# Side-chain replacements in a minibinder against a SinR family protein

The target was a bacterial SinR family protein, possibly a single domain of it: MILLISYDLLGHERPSAYEAVKEVIEGSANSWKKPLYSQWFVETTDTVETWSERLKEVMDKGDKLLVIKVQAPYQGWLPKEIWPWLKERV

The starting minibinder had 87 residues: MAEKRFGDLTVVIELAKKENGIFAEIKLEKNGRRLQRVFFVNKTRDKPSEEAIERFAAKLAEILRNQLGASEEDIERVKAFARSLLQ

Structure prediction before any mutation:
Amino acid sequence: MILLISYDLLGHERPSAYEAVKEVIEGSANSWKKPLYSQWFVETTDTVETWSERLKEVMDKGDKLLVIKVQAPYQGWLPKEIWPWLKERV
Amino acid sequence: MAEKRFGDLTVVIELAKKENGIFAEIKLEKNGRRLQRVFFVNKTRDKPSEEAIERFAAKLAEILRNQLGASEEDIERVKAFARSLLQ
């Protein structure tokens, strides 16, 4: 299953919060790709709810988080290597 | 890094104390099934509170029960092991 994780981390605590998000995602996902600066595609066996709870623990009040399941169709303008990775896993 | 076996269950816990807190990398194996997760344990590098330790132990127990089918006896032993590493 592929999820899109998208967030908006507010304020000047950004560097430590971004590192915590990175640590949690990279260590918990089966594989991943970054389509945009504050977005991750993750290959996972965990639910949307589990990922939401996991990430909220390293975020502050006022931060924004979206976790959605990725399904076709999808379209965009991203680095070329992301598209085969998605196609093989979605 | 700490490793312990509970019957057919293998639990590896590696703690990482970073500027932004304490993280635990967990590697679990039972009956050929392998899982790896990273948990956020504490927001500072200081010793976690009892509450933080119990939250971590509960999340670990949930994975063991629901994803690996570990017995309640083994889950309690793993929780005790995890607590000992964080104290």

The site included one helical stretch of the target from Ser16 to Ser28, another from Thr50 to Val58, and nearby loop residues including Thr45 and Asp46. It mixed small nonpolar side chains (Ala20, Val24, Val58) with acidic ones (Glu23, Asp46, Glu57) and the basic Arg54. The binder met this surface with three strands, a loop and its first helix.

All structures and binding effects described here were computed, not measured. Each candidate was made from, and compared with, the best design up to that point, called the parent sequence.

## Candidate 1: F40P

F40P, in the binder's fourth strand, weakened the modelled interaction. Phe40 had rested against target Glu57 and Val58, but the proline variant could not be placed reliably on the target. Losing a large ring or a backbone NH could have been responsible, though there were no dependable new contacts to judge by.

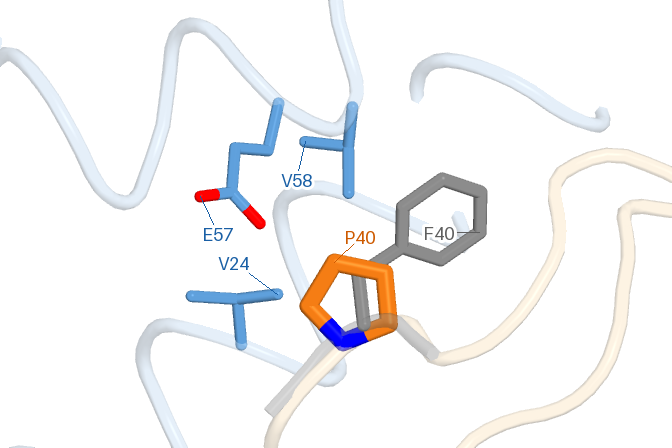
F40P beside target Val24, Glu57 and Val58, with the old side chain in gray, the new one in orange and target residues in blue. Throughout, dashed lines are the polar contacts of just the one model drawn; some don't hold up in repeat predictions, and the text doesn't count them.

## Candidate 2: Q67R

With Q67R in the first helix, the modelled interaction was essentially unchanged, and the parent sequence stayed. Gln67 had hydrogen-bonded to target Asp46. Arginine formed a salt bridge there and a hydrogen bond to target Thr45, while binder Arg37 lost its own bond to Thr45. The gain and loss may have cancelled.

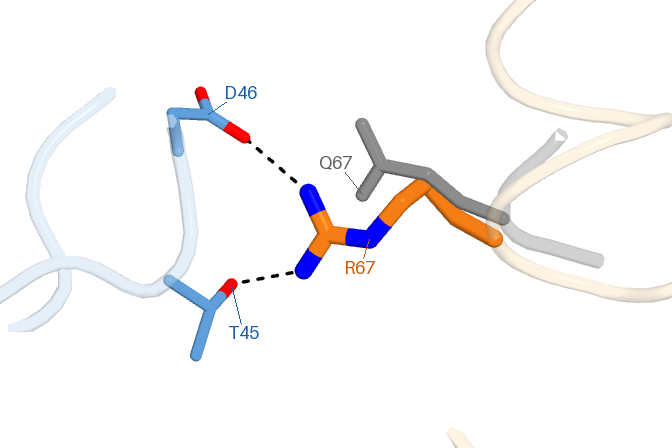
Q67R with target Thr45 and Asp46.

## Candidate 3: R37E

The charge reversal R37E, in the fourth strand, left the modelled interaction about as strong as before and was not kept. Arg37 had touched target Ser28, hydrogen-bonded to Thr45 and paired with Asp46, while lying near the like charge of Arg54. The variant docked differently, with Glu37 only grazing target Ser16, so the tie said little about whether glutamate suited the original location.

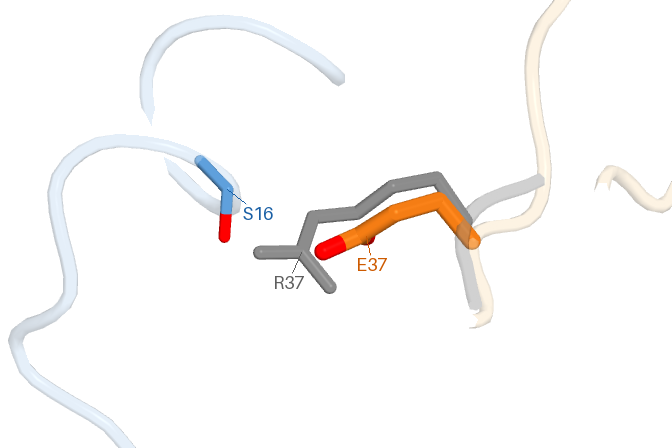
R37E near target Ser16, with the old binder superimposed on the new pose.

## Candidate 4: K18Q

The modelled interaction got weaker with K18Q, in the second strand. Lys18 had lain along target Glu23 and formed a salt bridge with it. No trustworthy arrangement emerged for the variant, but glutamine is shorter and neutral, which made the missing charge pair a reasonable suspect.

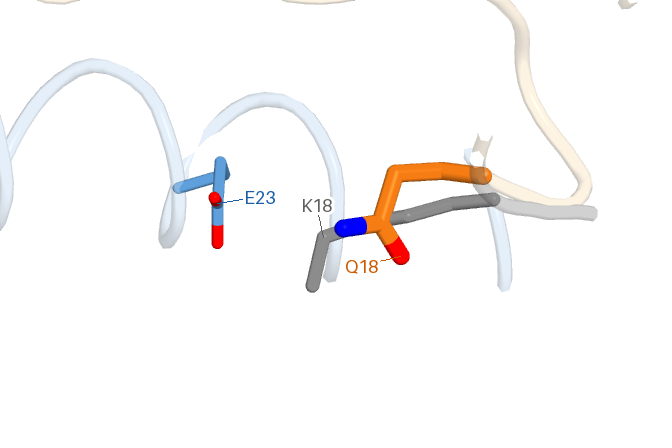
K18Q with target Glu23.

## Candidate 5: F23Y

F23Y, in the third strand, gave a weaker modelled interaction. Phe23 had covered target Ala20, Glu23 and Val24, whereas the tyrosine variant's placement was uncertain. Tyrosine adds only a hydroxyl, but that group needs room and a hydrogen-bonding partner, and this largely nonpolar patch may have offered neither.

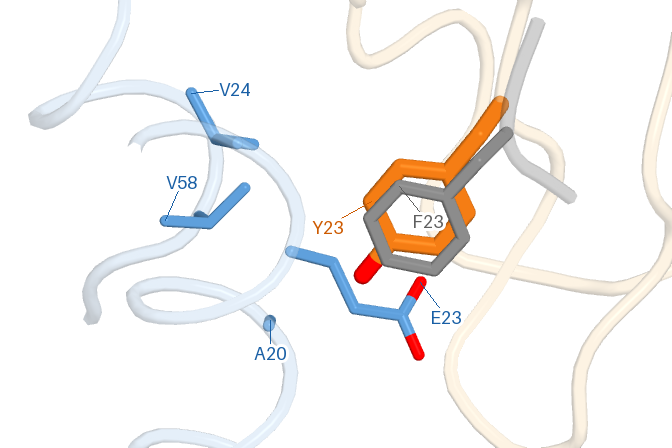
F23Y among target Ala20, Glu23, Val24 and Val58.

## Candidate 6: A52R

A52R, in the first helix, strengthened the modelled interaction. Ala52 had made no consistent contact, while the much longer arginine reached target Glu57 and formed a salt bridge. Further bridges appeared from binder Arg55 to target Glu57 and from binder Lys43 to target Asp60. The benefit probably came from this whole group engaging the acidic end of the site. A52R became part of the parent sequence.

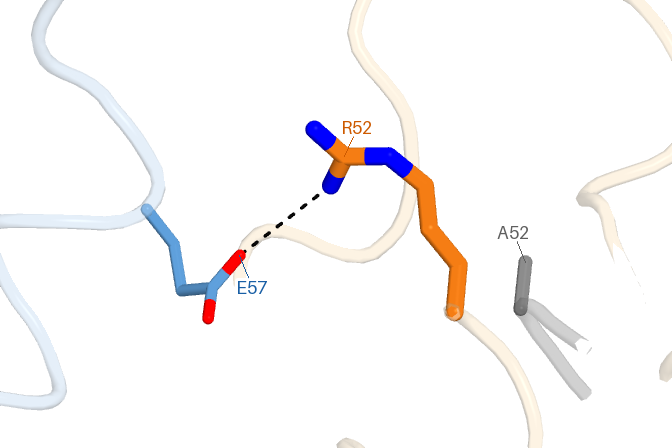
A52R with target Glu57.

## Candidate 7: R37Q/K59F

Combining R37Q in the fourth strand with K59F in the first helix made the modelled interaction weaker. Gln37 still touched target Ser28, but exchanged arginine's bonds to Thr45 and Asp46 for packing and a hydrogen bond with Arg54. Phe59 gave up lysine's salt bridge to target Glu57 and lay against Thr50 and Arg54.

Elsewhere, binder Phe39 gained contact with target Glu57, and binder Gln67 lost a hydrogen bond to target Thr45. The losses around that loop may have outweighed the new packing, although this candidate alone could not separate the two replacements.

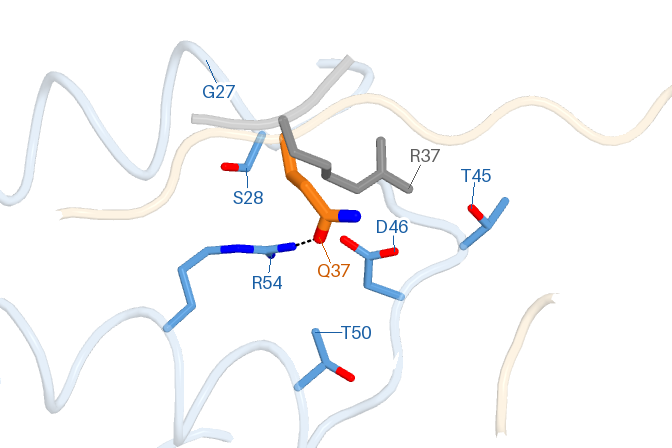
R37Q with target Gly27, Ser28, Thr45, Asp46, Thr50 and Arg54.

## Candidate 8: F23Y/Q67K

The pair F23Y/Q67K reduced the strength of the modelled interaction. In the parent sequence, Phe23 sat on target Ala20, Glu23 and Val24, and Gln67 hydrogen-bonded to target Thr45 and Asp46. The variant had no reliable docking geometry. F23Y had already been unfavorable alone and may have been enough to explain this, leaving the effect of Lys67 unknown.

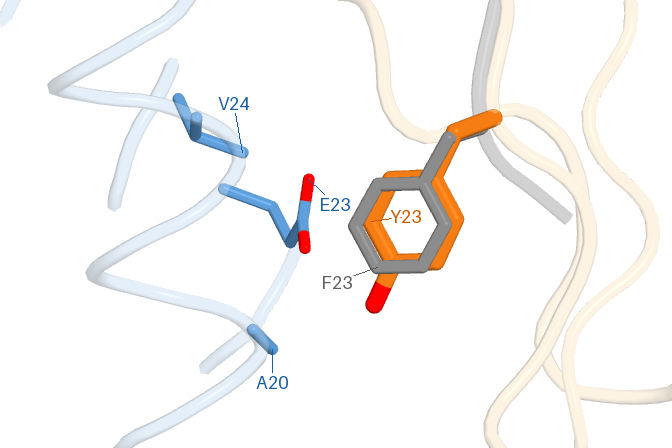
F23Y beside target Ala20, Glu23 and Val24.

## Candidate 9: N20M/K59F

Combining N20M in a loop with K59F in the first helix made the modelled interaction stronger. Asn20 had touched target Ser16 and hydrogen-bonded to its backbone, whereas methionine lay across Glu19 and Ala20. Phe59 traded the lysine's salt bridge with target Glu57 for packing against Arg54. Binder Phe39 also met target Glu57, and binder Lys43 gained a hydrogen bond to the backbone of target Met59.

Both replacements exchanged polar bonds for packing. Flexible methionine can adapt to a shallow helix surface, and an aromatic ring can sit favorably against arginine, so either could have helped. Neither was tested alone, and both were carried forward.

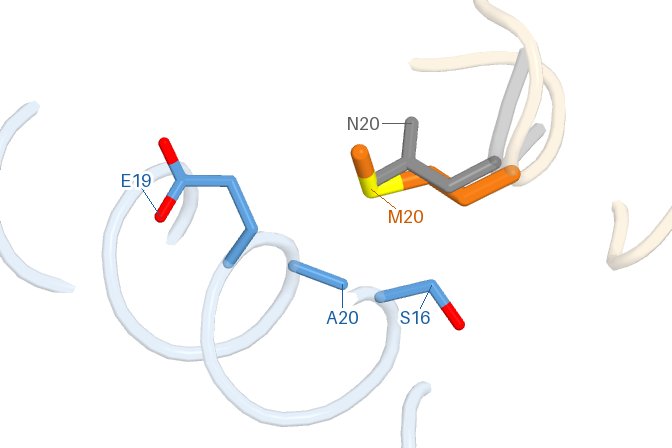
N20M with target Ser16, Glu19 and Ala20.

## Candidate 10: I63V

After I63V, in the first helix, the modelled interaction was far weaker. Ile63 had only brushed target Asp46, Thr50 and Arg54, and the valine variant could not be docked with confidence. Such light contacts did not explain so large a loss. One possibility was that isoleucine's extra carbon supported neighboring binder side chains.

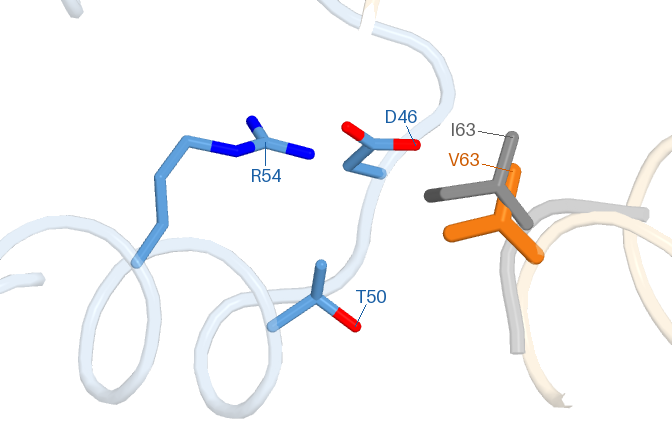
I63V near target Asp46, Thr50 and Arg54, with the variant superimposed on the earlier design's pose.

## Candidate 11: F40P

F40P, now on a parent sequence carrying N20M/A52R/K59F, made the modelled interaction far stronger and was kept. Proline retained phenylalanine's contacts with target Glu57 and Val58 and added Val24. Packing was also gained between binder Lys18 and target Glu23, binder Phe39 and target Arg54, and binder Lys43 and target Val58.

These scattered gains suggested that the compact ring let the binder settle more closely. The same replacement had been unfavorable in the starting design, so its value depended on context. Perhaps the intervening replacements anchored the binder well enough that the bulky phenylalanine was no longer needed.

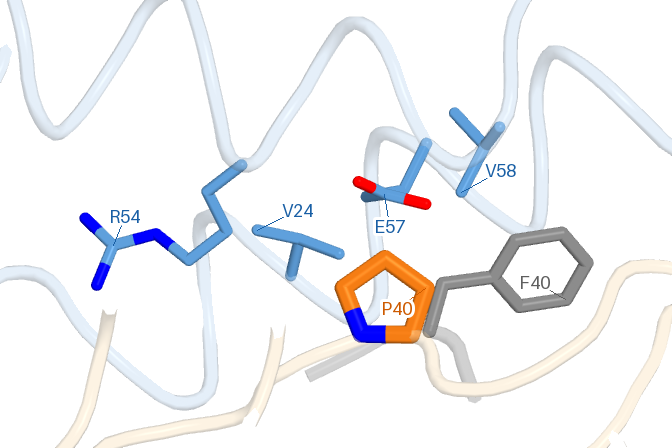
F40P with target Val24, Arg54, Glu57 and Val58.

## Candidate 12: V38Q

A weaker modelled interaction followed V38Q, in the fourth strand. Val38 had fitted against target Val24 and Gly27. Glutamine kept the Gly27 contact and the backbone hydrogen bond to target Ser28, but touched Glu23 in place of Val24. A short, branched, nonpolar side chain seemed better suited to this close approach between strand and helix.

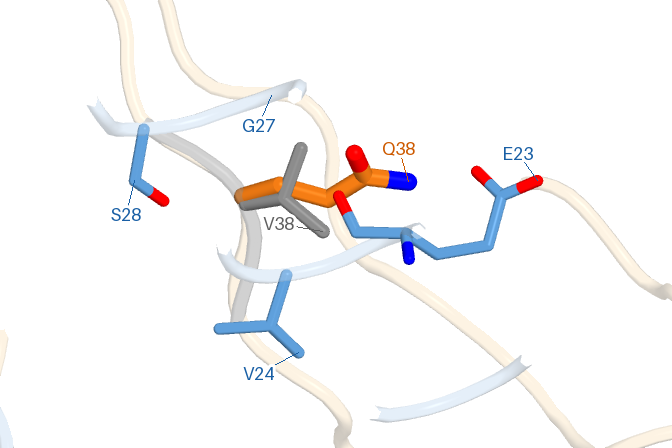
V38Q with target Glu23, Val24, Gly27 and Ser28.

## Candidate 13: Q36N

Q36N, in the same strand, made no appreciable difference to the modelled interaction and was not adopted. Both amides merely skimmed target Gly27 and Ser28, so shortening the side chain apparently had little to disturb.

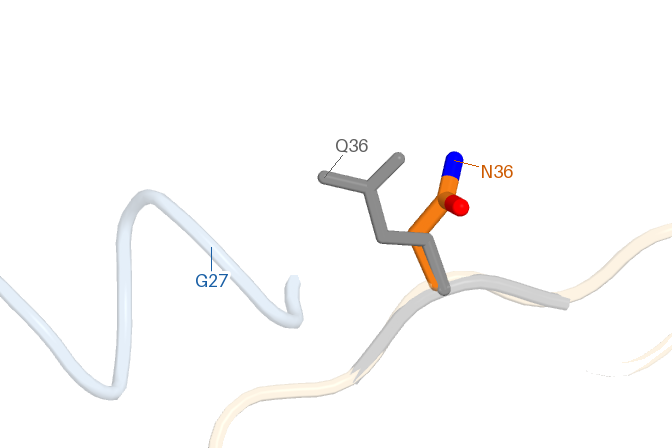
Q36N beside target Gly27.

## Candidate 14: F59R

The modelled interaction became much weaker with F59R, in the first helix. Phe59 had lain against target Thr50 and Arg54, while arginine turned to Glu53 and Glu57 and formed salt bridges with both. Binder Phe39 lost its packing against target Arg54 and Glu57, and binder Arg52 lost its hydrogen bond to the Glu57 backbone. Binder Glu62 also ended up near the like charge of target Glu53.

The new salt bridges evidently did not repay the disruption around them. Even on this acidic surface, the value of a positive charge appeared to depend on what it displaced.

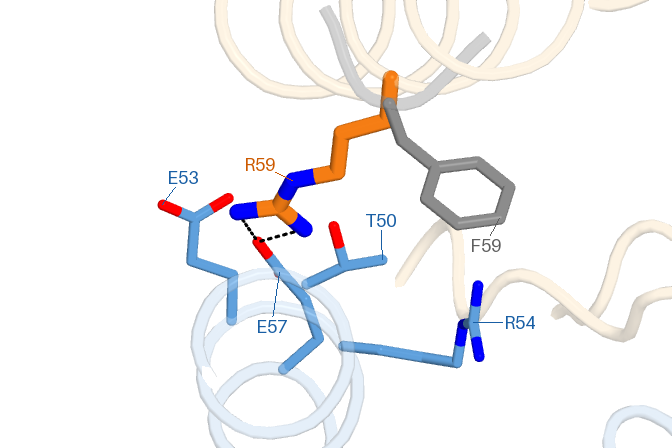
F59R with target Thr50, Glu53, Arg54 and Glu57.

## Candidate 15: F39Y/D74E

With F39Y in the fourth strand and D74E in the second helix, the modelled interaction held roughly steady. Tyr39 preserved the ring's contacts with target Arg54 and Glu57 and added a hydrogen bond to Glu57. Binder position 74 had no persistent target contact with either acid. The new bond may only have repaid the cost of taking the hydroxyl out of water. Neither replacement was retained.

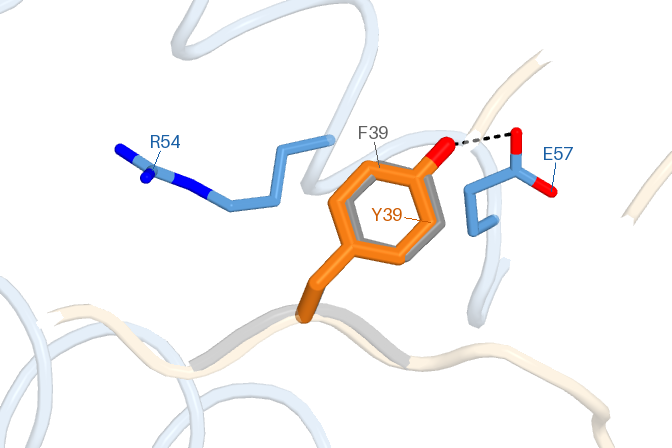
F39Y with target Arg54 and Glu57.

## Candidate 16: E62S

E62S, in the first helix, left the modelled interaction at about the same strength. Glu62 had hydrogen-bonded to target Thr50, which serine scarcely reached. That bond therefore seemed to contribute little, and the parent sequence was unchanged.

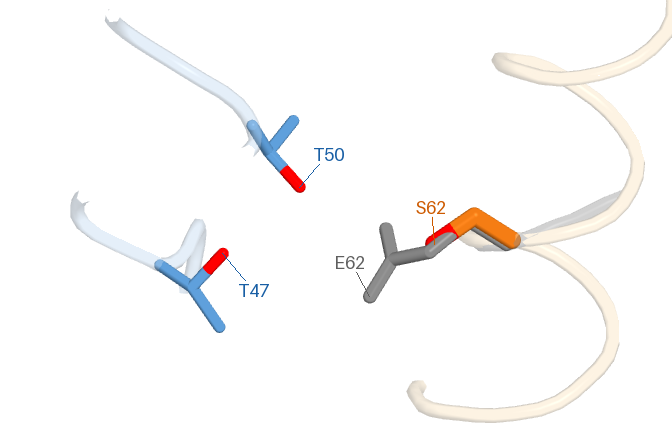
E62S near target Thr47 and Thr50.

## Candidate 17: R37Q

On its own, R37Q greatly weakened the modelled interaction. Arg37 had packed against target Ser28 and Asp46, with a hydrogen bond to Thr45 and a salt bridge to Asp46. Glutamine offered only hydrogen bonds to target Asp46 and Arg54. Binder Phe59 gained contact with target Glu53, but binder Gln67 lost its packing and hydrogen bonds with target Thr45.

In this pose, arginine appeared to organize a polar network that was worth more than relief from the nearby charge of target Arg54. The result also made R37Q the likelier cause of the loss in candidate 7. The unchanged outcome for R37E had involved a different pose, so it did not test the same network.

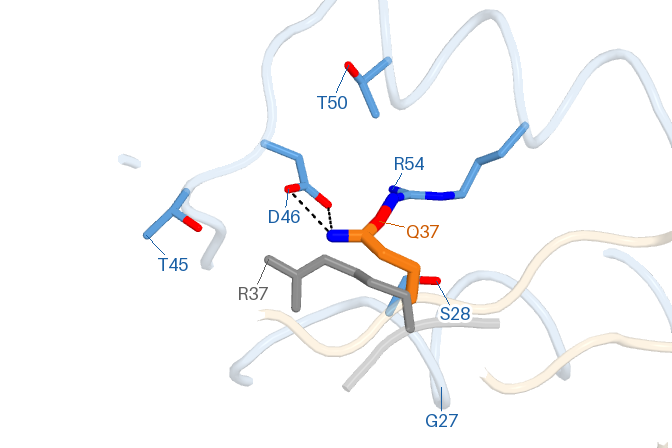
R37Q among target Gly27, Ser28, Thr45, Asp46, Thr50 and Arg54.

## Candidate 18: E62D

The modelled interaction was little affected by E62D, which was not kept. Aspartate preserved glutamate's charge and its hydrogen bond to target Thr50. Together with E62S, this suggested a tolerant position on the first helix.

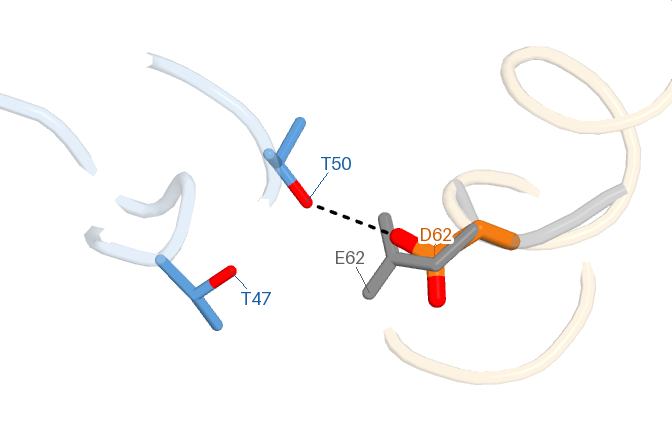
E62D near target Thr47 and Thr50.

## The final design

The best design overall was candidate 11, carrying N20M/F40P/A52R/K59F: MAEKRFGDLTVVIELAKKEMGIFAEIKLEKNGRRLQRVFPVNKTRDKPSEERIERFAAFLAEILRNQLGASEEDIERVKAFARSLLQ

Its modelled interaction was far stronger than that of the starting design, and its interface was predicted with confidence.

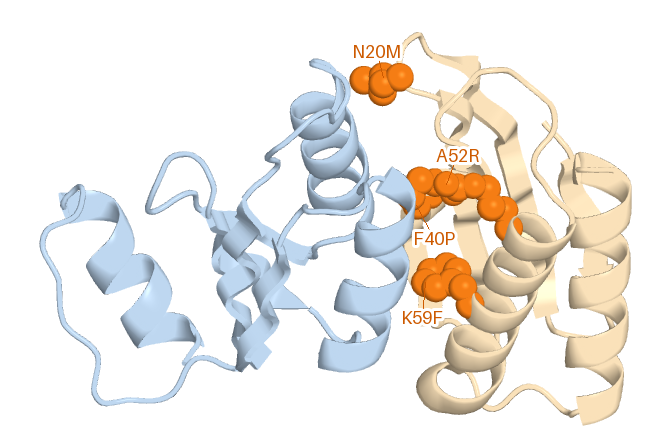
The whole final complex, with the target in pale blue, the binder in pale orange and side chains that differ from the start as orange spheres.

## What the predictions favored

Along the target helix bearing Ala20, Val24 and Gly27, the predictions favored nonpolar binder residues: phenylalanine at 23, valine at 38 and methionine at 20, the last tested only together with K59F. Against target Thr50, Arg54 and Glu57 they favored aromatic packing, from phenylalanine at 59 and either phenylalanine or tyrosine at 39. Isoleucine was strongly preferred to valine at binder position 63. Proline at 40 spanned both target helices, but was favored only with the other retained replacements present.

Positive charges were favored at particular places around this packing. Binder Lys18 paired with target Glu23, binder Arg52 and Arg55 with target Glu57, and binder Lys43 with target Asp60. Binder Arg37 and Gln67 together held the target's Thr45 and Asp46 loop. Binder positions 36, 62 and 74 tolerated the replacements tried.

The predictions argued against glutamine at binder positions 18, 37 or 38, tyrosine at 23 and a shorter side chain at 63. They also argued against giving up the aromatic ring at 59 for arginine, even when that added salt bridges.